A binder for this site on DNA-3-methyladenine glycosylase II faced two chemical tasks: satisfying the backbone hydrogen-bonding groups of an exposed strand, and covering the largely nonpolar surface between that strand and a neighbouring helix.

Target sequence: MKPAPTFAGHRRTVRPGSVISFWLPYQPPLHWPSLLGFLAARAITGVETVAAGVYTRSFDLAQGQGIVQVSQARGSRLKVTVVGASARALPGLLARVRRVFDLDAELHKIQAQLSRDPLMAQLINLRPGLRVPRGWDAFEQAMRTVLGQQISVAGAITLAGRLVAGYGQRLPAHVQQWPGLTHVFPRAEAIVDVDLSGLGMPRSRALTLSTLARALLEDPQLLRPERNLEAWVQRLCRLRGIGPWSAHYLALRQMGAADALPLGDVALIKALRLLEGADAQLAQRAQAWSPWRAYAAQHLWASLS

Starting sequence of the 67-residue minibinder: MTSKEIAEEFARKFREVGFKVRLEQNDDYYYVILDLINFGAEVKVQDLDGIIVIKEGNLLRYILAKD

Predicted complex (target, then binder):
């Protein structure tokens, strides 16, 4: 193997815990406080932190494990810092950050079209540039969605923390630990055959987690995007314990369907009724928000914060 | 994967992120060259898992030895 060339007179060095940063441009606007607030409320102990305007998380890729940090920078860019990654992991991580933070959204177009509706115009004026955060990883997002069935966000995150503590791999010694980061999210293989009810959930939910883990192991493309949202939803609803709320929520968060909206969501119904009166009907009202119902949903959720 | 396939995959994936990317080579190395205008990068360690990453002005170079 030939040594790499020396540039600008500097000697090449090899150090554990490498650090590289990238600045990723986006088309403004972007409502960073709302993105951070959403992520902070859902940060899983040991896997994610939000502090001082910075989102930090562990990652677990075929090319290795490490830590990624994301913050807003000047000039309509996100700063992305990666610690401990192999070079092979970097472009995939950057693409994932773009997806998770919804950086490719044509927000100007979306907001202009939604603002034809007076309620959406009001909400957009309060939080211009609000985006729809996506799941980091298909398996992780599927597990988070099931854990969140019929309980509070705080309760779901407590359960996710127990899942991580019990079944997540610890971050390797060569990756410099960030305060509060200790594990990666569990792999499907680690939980598929485990009775998870001992973590403090009903047996039926534990079975749903195992069923979904097995389905994803058997078909890693289970959550791939499809043209027909309703066909996608119906296919997922055939899995034991996956109902319309979970399927639509996954479509919104993981498939990235811009027109997905979980009509049975209690918080969305509450938000709409607070804004438009006790008799407001989400299913009928949401028709006005197509084809951007995911963005309308995110605004309704944000109105309750 | 060969070093050529790795370099081509890097170029493709970085283009998907939004970078302008050139793929160049000499007898010994493949170079994946990212234009940092409108982006930006900072590298504190230049050797990432056997691949050299160097910033020179507005360019970031991934340098892969040919196998």
């Amino acid at each position: 193997m030939k040594p790499a060339p020396t540039f600008a007179g500097h000697r090449r060095t090899v150090r554990p815990g490498s650090v590289i940063s990238f600045w990723l441009p986006y088309q403004p606007p972007l409502h960073w406080p709302s993105l951070l607030g959403f992520l902070a409320a859902r940060a899983i102990t040991g896997v994610e932190t939000v502090a001082a305007g910075v989102y930090t998380r562990s990652f677990d890729l075929a090319q290795g494990q490490g830590i990624v940090q994301v913050s807003q920078a000047r000039g309509s860019r996100l700063k992305v810092t990666v610690v401990g990654a192999s070079a092979r992991a970097l472009p995939g991580l950057l693409a994932r950050v773009r997806r998770v933070f919804d950086l490719d959204a044509e927000l100007h177009k979306i907001q202009a079209q939604l603002s034809r509706d007076p309620l959406m115009a009001q909400l957009i004026n309060l939080r211009p540039g609000l985006r729809v955060p996506r799941g980091w990883d298909a398996f992780e997002q599927a597990m988070r969605t099931v854990l969140g069935q019929q309980i509070s966000v705080a309760g779901a995150i407590t359960l996710a923390g127990r899942l991580v503590a019990g079944y997540g791999q610890r971050l390797p010694a060569h990756v410099q630990q960030w305060p509060g980061l200790t594990h990666v999210f569990p792999r499907a293989e680690a939980i598929v055959d485990v009775d998870l009810s001992g973590l403090g959930m009903p047996r039926s939910r534990a079975l749903t987690l195992s069923t979904l883990a097995r389905a994803l192991l058997e078909d890693p493309q289970l959550l791939r995007p499809e043209r027909n949202l309703e066909a996608w939803v119906q296919r997922l609803c055939r899995l034991r314990g996956i109902g319309p709320w979970s399927a639509h929520y996954l479509a919104l968060r993981q498939m990235g369907a811009a027109d997905a909206l979980p009509l049975g969501d209690v918080a969305l119904i509450k938000a709409l009724r607070l804004l438009e009166g006790a008799d407001a009907q989400l299913a009928q009202r949401a028709q006005a928000w197509s084809p951007w119902r995911a963005y309308a949903a995110q605004h309704l959720w944000a109105s309750l914060s | 994967m060969t070093s050529k396939e790795i370099a081509e995959e890097f170029a493709r994936k970085f283009r998907e992120v939004g970078f302008k990317v050139r793929l160049e080579q000499n007898d010994d190395y493949y170079y994946v060259i990212l234009d940092l205008i409108n982006f930006g990068a900072e590298v504190k360690v230049q050797d990432l898992d056997g691949i050299i990453v160097i910033k020179e002005g507005n360019l970031l170079r991934y340098i892969l030895a040919k196998d």

All structures and outcomes described here were predicted by computation, and none was tested experimentally. In each round, substitutions were made in the best design so far, the incumbent, and the variant was compared with it. Residues belong to the binder unless identified as the target's.

## Round 1: E16Y

For the E16Y variant, the predicted strength of binding shrank. E16, in helix 1, had no persistent contact with the target, whereas tyrosine lay against target A95. This added contact did not explain the decline, and the substitution was dropped.

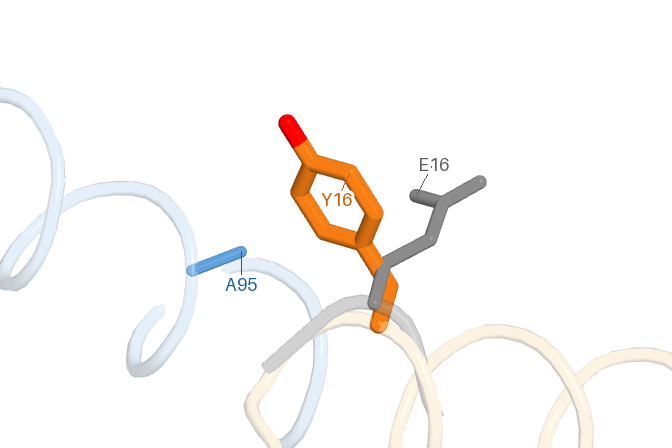
E16Y beside target A95, with the old side chain in gray, the new one in orange and the target in blue. These views use one predicted model apiece and draw its polar contacts as dashes; the text follows the consensus of the predictions, so the two can differ.

## Round 2: F39W and A41S

In the F39W/A41S variant, modelled recognition of the target was poorer than in the incumbent. At loop position 39, tryptophan still covered target L24 and P25, but the backbone hydrogen bond to target R77 was lost. S41 stayed against target F22 and added a hydrogen bond to the backbone of target S21. Elsewhere, V17 reached target P91 and E42 formed a salt bridge with target K79. Either the larger ring or a hydroxyl beside a nonpolar surface may have outweighed these gains.

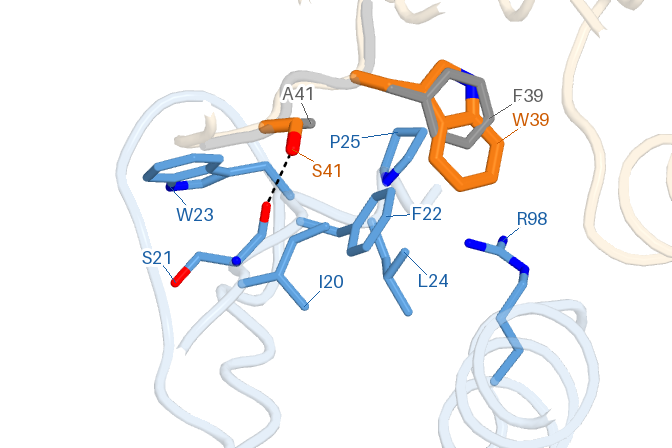
F39W and A41S with target residues I20 to P25 and R98.

## Round 3: E16A and Q46A

The E16A/Q46A form of the binder was predicted to grip the target about as tightly as the incumbent. Neither position 16 in helix 1 nor position 46 in strand 3 engaged the target consistently, before or after. Both side chains appeared dispensable in this background, and the starting design remained the incumbent.

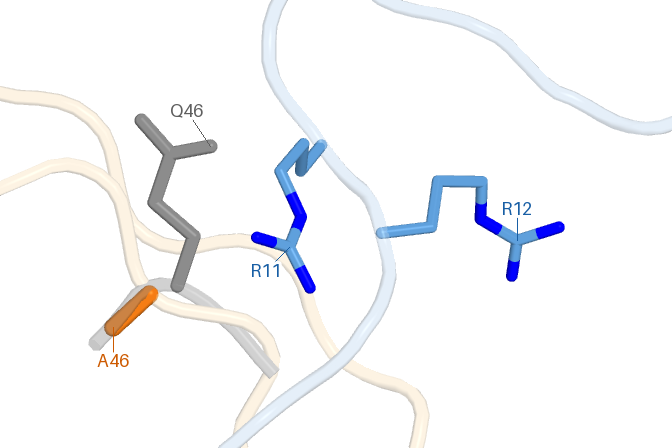
Q46A with target R11 and R12.

## Round 4: N38D

Carrying N38D, the binder was predicted to bind worse than the incumbent. Both asparagine and aspartate at this loop position only grazed target P25 and R77. A negative charge near an arginine thus yielded no salt bridge, and the contacts left the loss unexplained.

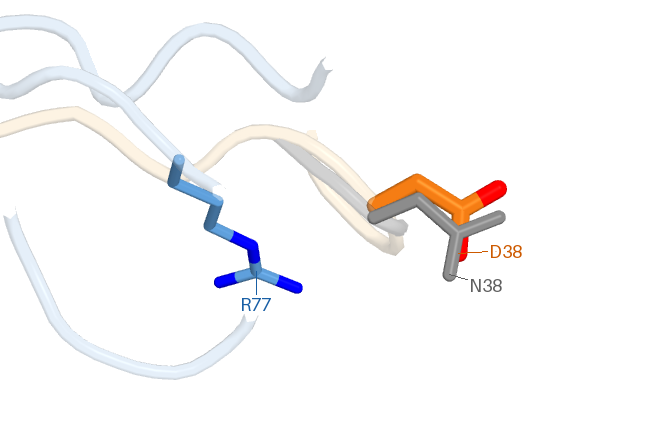
N38D with target R77.

## Round 5: K44Q

For the K44Q variant, the computed strength of binding fell. K44, in a loop, had shared a main-chain hydrogen bond with target V19, while glutamine made no lasting contact. D49 also left target S86. Because a main-chain bond does not require lysine, these changes suggested a local rearrangement, although they did not establish the cause of the decline.

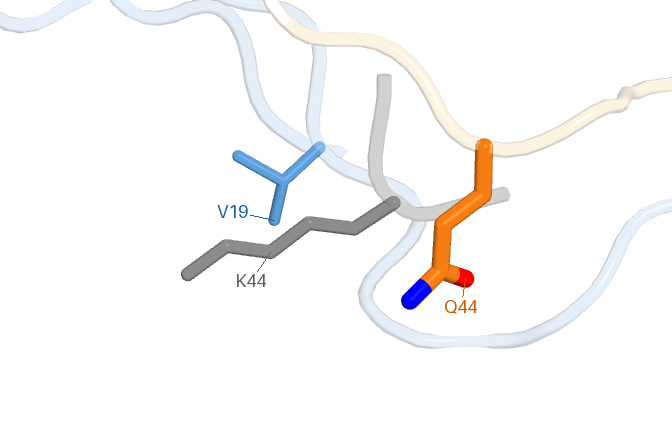
K44Q with target V19.

## Round 6: E16A and L48I

In the E16A/L48I variant, predicted recognition was about equal to that of the incumbent, which was retained. Position 16 again stayed clear of the target. In strand 3, isoleucine preserved the contact of L48 with target A87 and added one with target S86, suggesting that an aliphatic side chain of the same size could serve there.

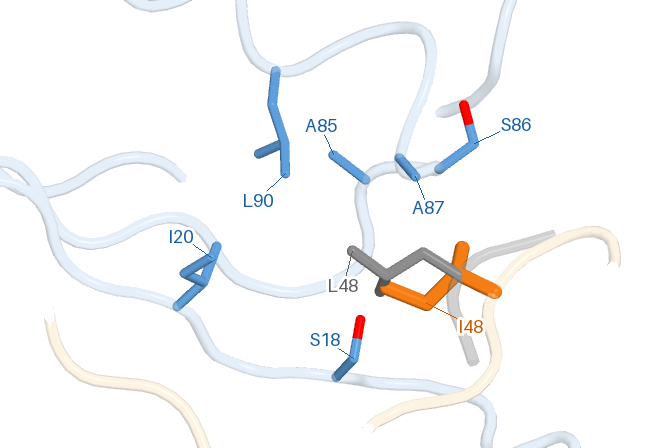
L48I with target S18, I20, A85, S86, A87 and L90.

## Round 7: K13R and F14V

The K13R/F14V form was predicted to grip the target far less tightly. In helix 1 of the incumbent, K13 rested on target P91 and F14 on target F22 and P91. The variant could not be placed reliably on the target, so its contacts were unknown. Loss of the aromatic ring was a plausible cause, but its effect could not be separated from that of K13R.

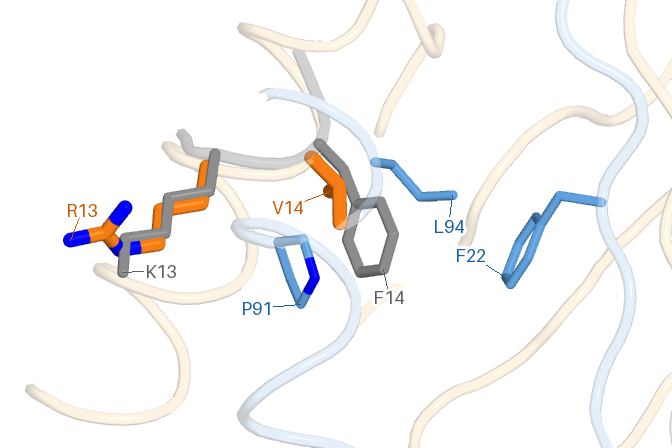
K13R and F14V with target F22, P91 and L94.

## Round 8: G40F

Carrying G40F, the binder was expected to bind far worse than the incumbent. This loop position kept its main-chain hydrogen bond with target W23, and the new ring met target W23 and R77. However, the backbone bond from F39 to target R77 disappeared, as did the contacts of D47 with target R12 and I63 with target F7. Glycine's small size and conformational freedom may have allowed a fit that phenylalanine disturbed.

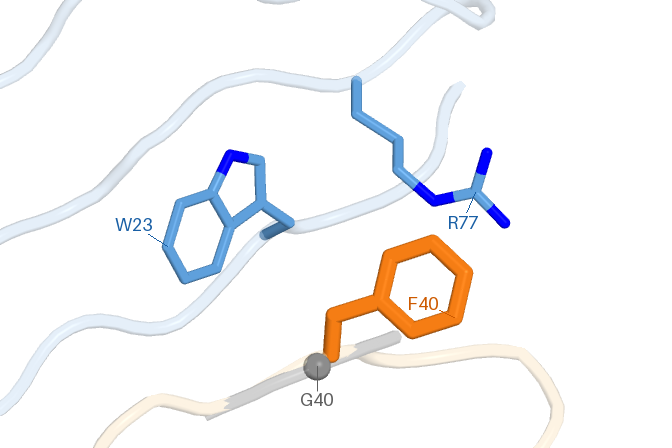
G40F with target W23 and R77.

## Round 9: K13Y and E16R

For the K13Y/E16R variant, the predicted strength of binding shrank sharply. In helix 1, tyrosine retained the contact of K13 with target P91 and extended to target G92, while R16, like E16, found no stable partner. D47 lost touch with target R12. These modest changes did not account for so large a decline, and neither substitution could be singled out.

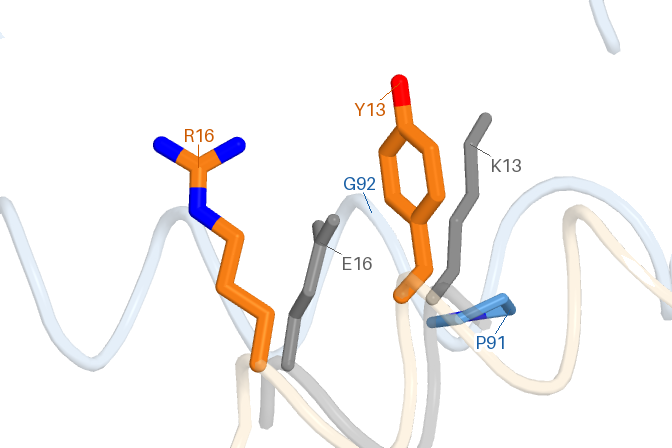
K13Y and E16R with target P91 and G92.

## Round 10: F10L and I51V

In the F10L/I51V variant, modelled recognition was improved over the incumbent. F10, in helix 1, had lain against target A87 and R88, whereas leucine met target P91. In strand 4, valine kept the contact of I51 with target A87. Around them, E9 gained a salt bridge with target R88, V17 reached target P91 and Y62 hydrogen-bonded to the backbone of target A87, although D49 left target S86.

The smaller side chains may have let the binder settle more closely against the target helix. Their separate contributions were unresolved, and both were carried forward in the new incumbent.

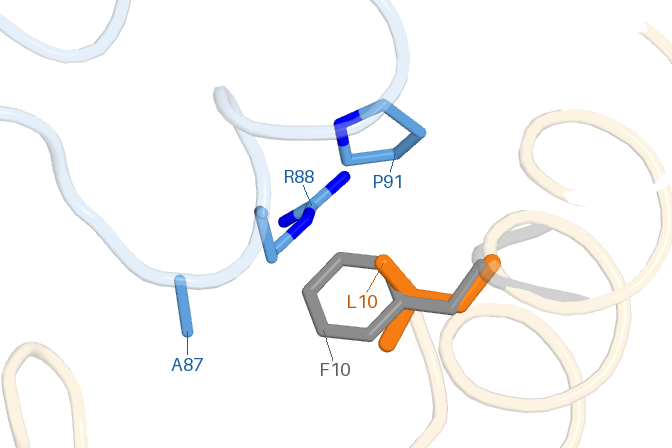
F10L with target A87, R88 and P91.

## Round 11: F14V and Q46W

The F14V/Q46W form had a far weaker computed grip on the target. Valine in helix 1 still touched target P91 but no longer reached target F22. In strand 3, Q46 had brushed target V14 and S18, and tryptophan held no consistent contact. The E9 salt bridge to target R88 and the F39 bond to target R77 were lost, while F39 gained a main-chain bond with target W23 and V51 met target R88. Together with round 7, this pointed to a need for the ring of F14, although neither round isolated it.

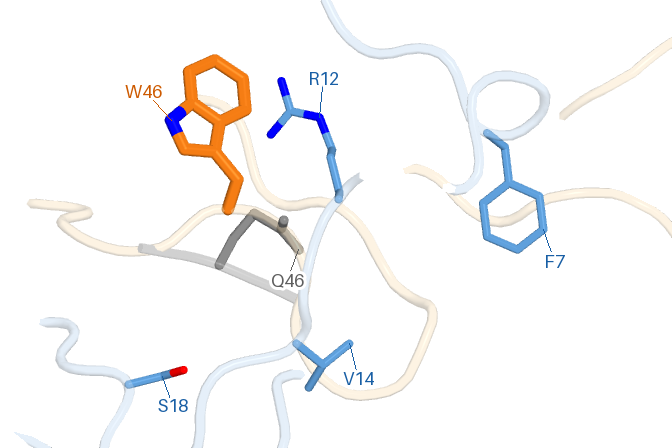
Q46W with target F7, R12, V14 and S18.

## Round 12: Y62F

Carrying Y62F, the binder was predicted to bind better than the incumbent. Removing the hydroxyl from this strand 5 residue eliminated its hydrogen bond to the backbone of target A87. The ring nevertheless stayed against that residue and now also contacted target L90, and D49 returned to target S86. Burying a hydroxyl costs it its interactions with water, and in these nonpolar surroundings the hydrogen bond may not have repaid that cost. Y62F was carried forward.

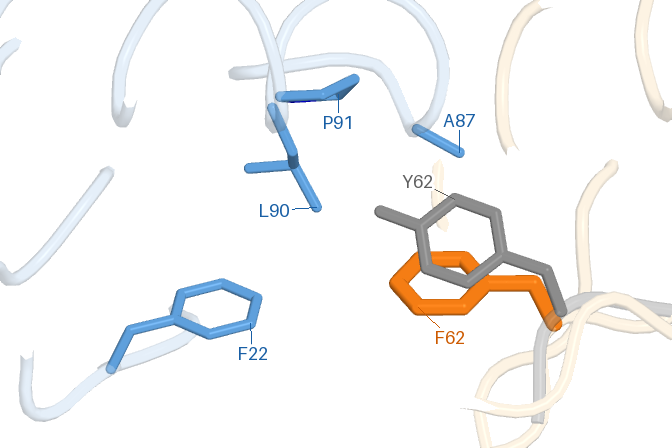
Y62F with target F22, A87, L90 and P91.

## Round 13: K44N and V45K

For the K44N/V45K variant, the predicted strength of binding grew. In this loop, K44 had made a main-chain hydrogen bond with target V19, and V45 had rested against target S18. Neither replacement engaged the target persistently, so the contacts did not explain the gain. K44Q had lost the same bond with the opposite outcome, indicating that this bond alone did not decide the ranking. Both substitutions entered the incumbent.

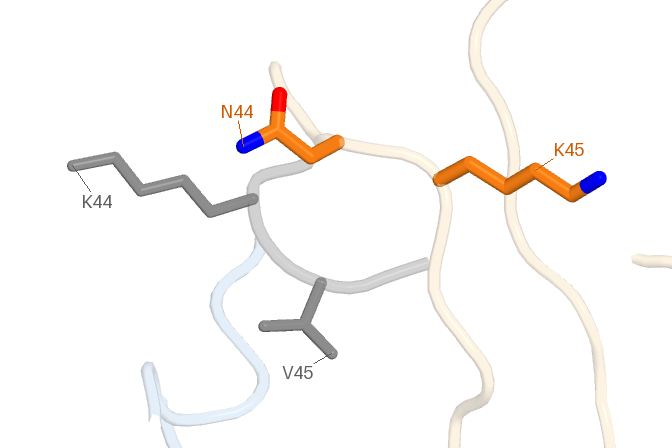
K44N and V45K, with the old binder laid onto the new pose and no target residue near enough to be drawn.

## Round 14: F14V and V17W

In the F14V/V17W variant, predicted recognition was far poorer than in the incumbent. In helix 1, F14 had covered target F22 and P91, and V17 had fitted against target P91, L94 and A95. No dependable binding arrangement emerged for the variant. A larger residue one helical turn away apparently did not compensate for the missing ring, and may have introduced crowding of its own.

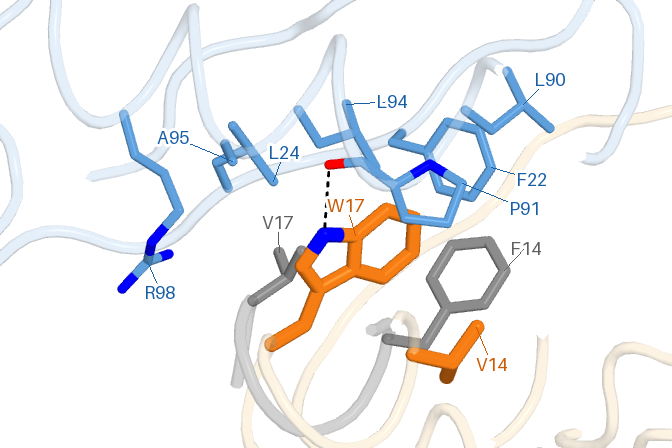
F14V and V17W with target F22, L24, L90, P91, L94, A95 and R98.

## Round 15: L48A

The L48A form was predicted to grip the target less tightly. L48, in strand 3, had lain against target S86 and A87 and shared a main-chain hydrogen bond with the latter. With alanine, the binder shifted, leaving this position only skimming target R11, T13 and V14. N44 and K45 formed main-chain bonds with target V19, but V43 left target I20, and Q46 lost its contact with target S18 and its hydrogen bond to the backbone of target V19. Since isoleucine had been tolerated, a large aliphatic side chain probably helped to seat the binder here.

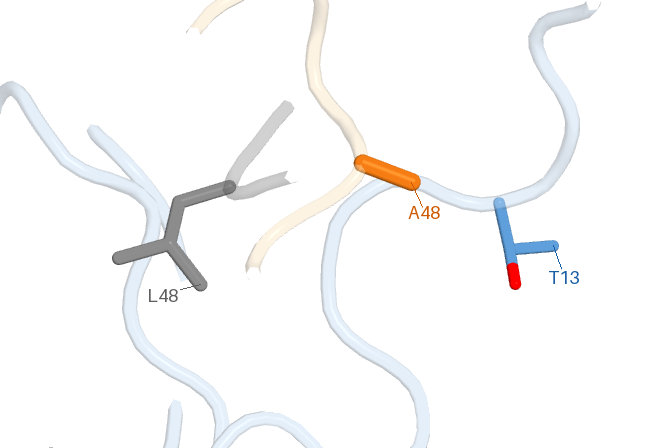
L48A with target T13, the old binder laid onto the new pose.

## Round 16: F14M and A41N

Carrying F14M and A41N, the binder was expected to bind far worse than the incumbent. Methionine in helix 1 contacted target L90, P91 and L94 but gave up target F22. In the loop, asparagine also left target F22 and hydrogen-bonded to the backbone of target S21, while E42 gained a salt bridge with target K79. Reduced coverage of target F22 was a likely cause, to which either substitution could have contributed.

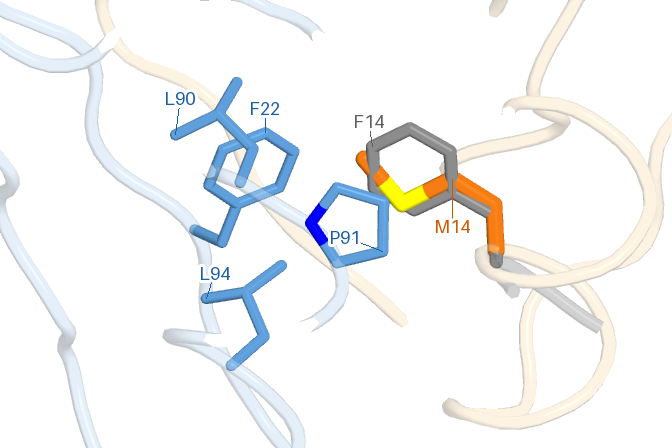
F14M with target F22, L90, P91 and L94.

## Final design

The best design was the incumbent from round 13, which carried F10L, K44N, V45K, I51V and Y62F. Its predicted binding was far better than that of the starting design, and its interface was modelled with confidence.

Final sequence: MTSKEIAEELARKFREVGFKVRLEQNDDYYYVILDLINFGAEVNKQDLDGVIVIKEGNLLRFILAKD

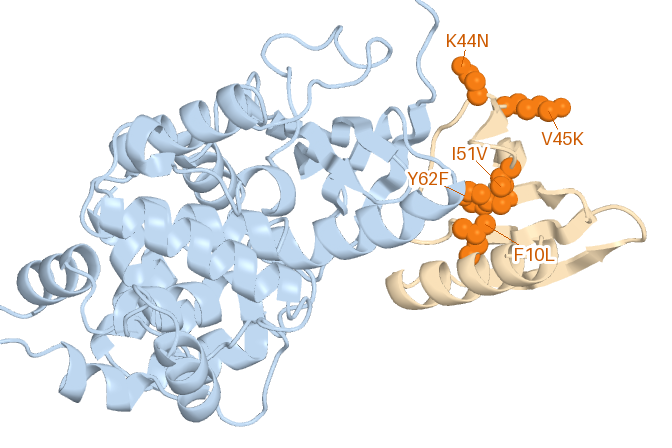
The final complex, with the target in pale blue, the binder in pale orange and the side chains that differ from the start as orange spheres.

## What the predictions favored

The predictions favored a nonpolar surface over target F22 and the adjacent helix. F14, F19, A41 and L60 surrounded target F22, while L10, K13, F14 and V17 covered target P91, with an E9 salt bridge to target R88 alongside. The preferred side chains were phenylalanine at 14, phenylalanine over tyrosine at 62, leucine or isoleucine at 48, and leucine at 10 together with valine at 51.

Along the target strand, the favored arrangement paired the backbones of G40 and E42 with target W23 and S21, and placed F39 over target L24 and P25. Glycine at 40 and alanine at 41 suited this loop. N44 and K45 were favored as a pair, without a direct contact to explain why.

The predictions argued against bulk at 40, alanine at 48, aspartate at 38, tyrosine at 16 and glutamine at 44. Replacing K13, F14 or F39, or making position 41 polar, also fared poorly, although these changes were seen only in paired substitutions. Extra hydrogen bonds, salt bridges or aromatic contacts did not by themselves ensure better predicted binding.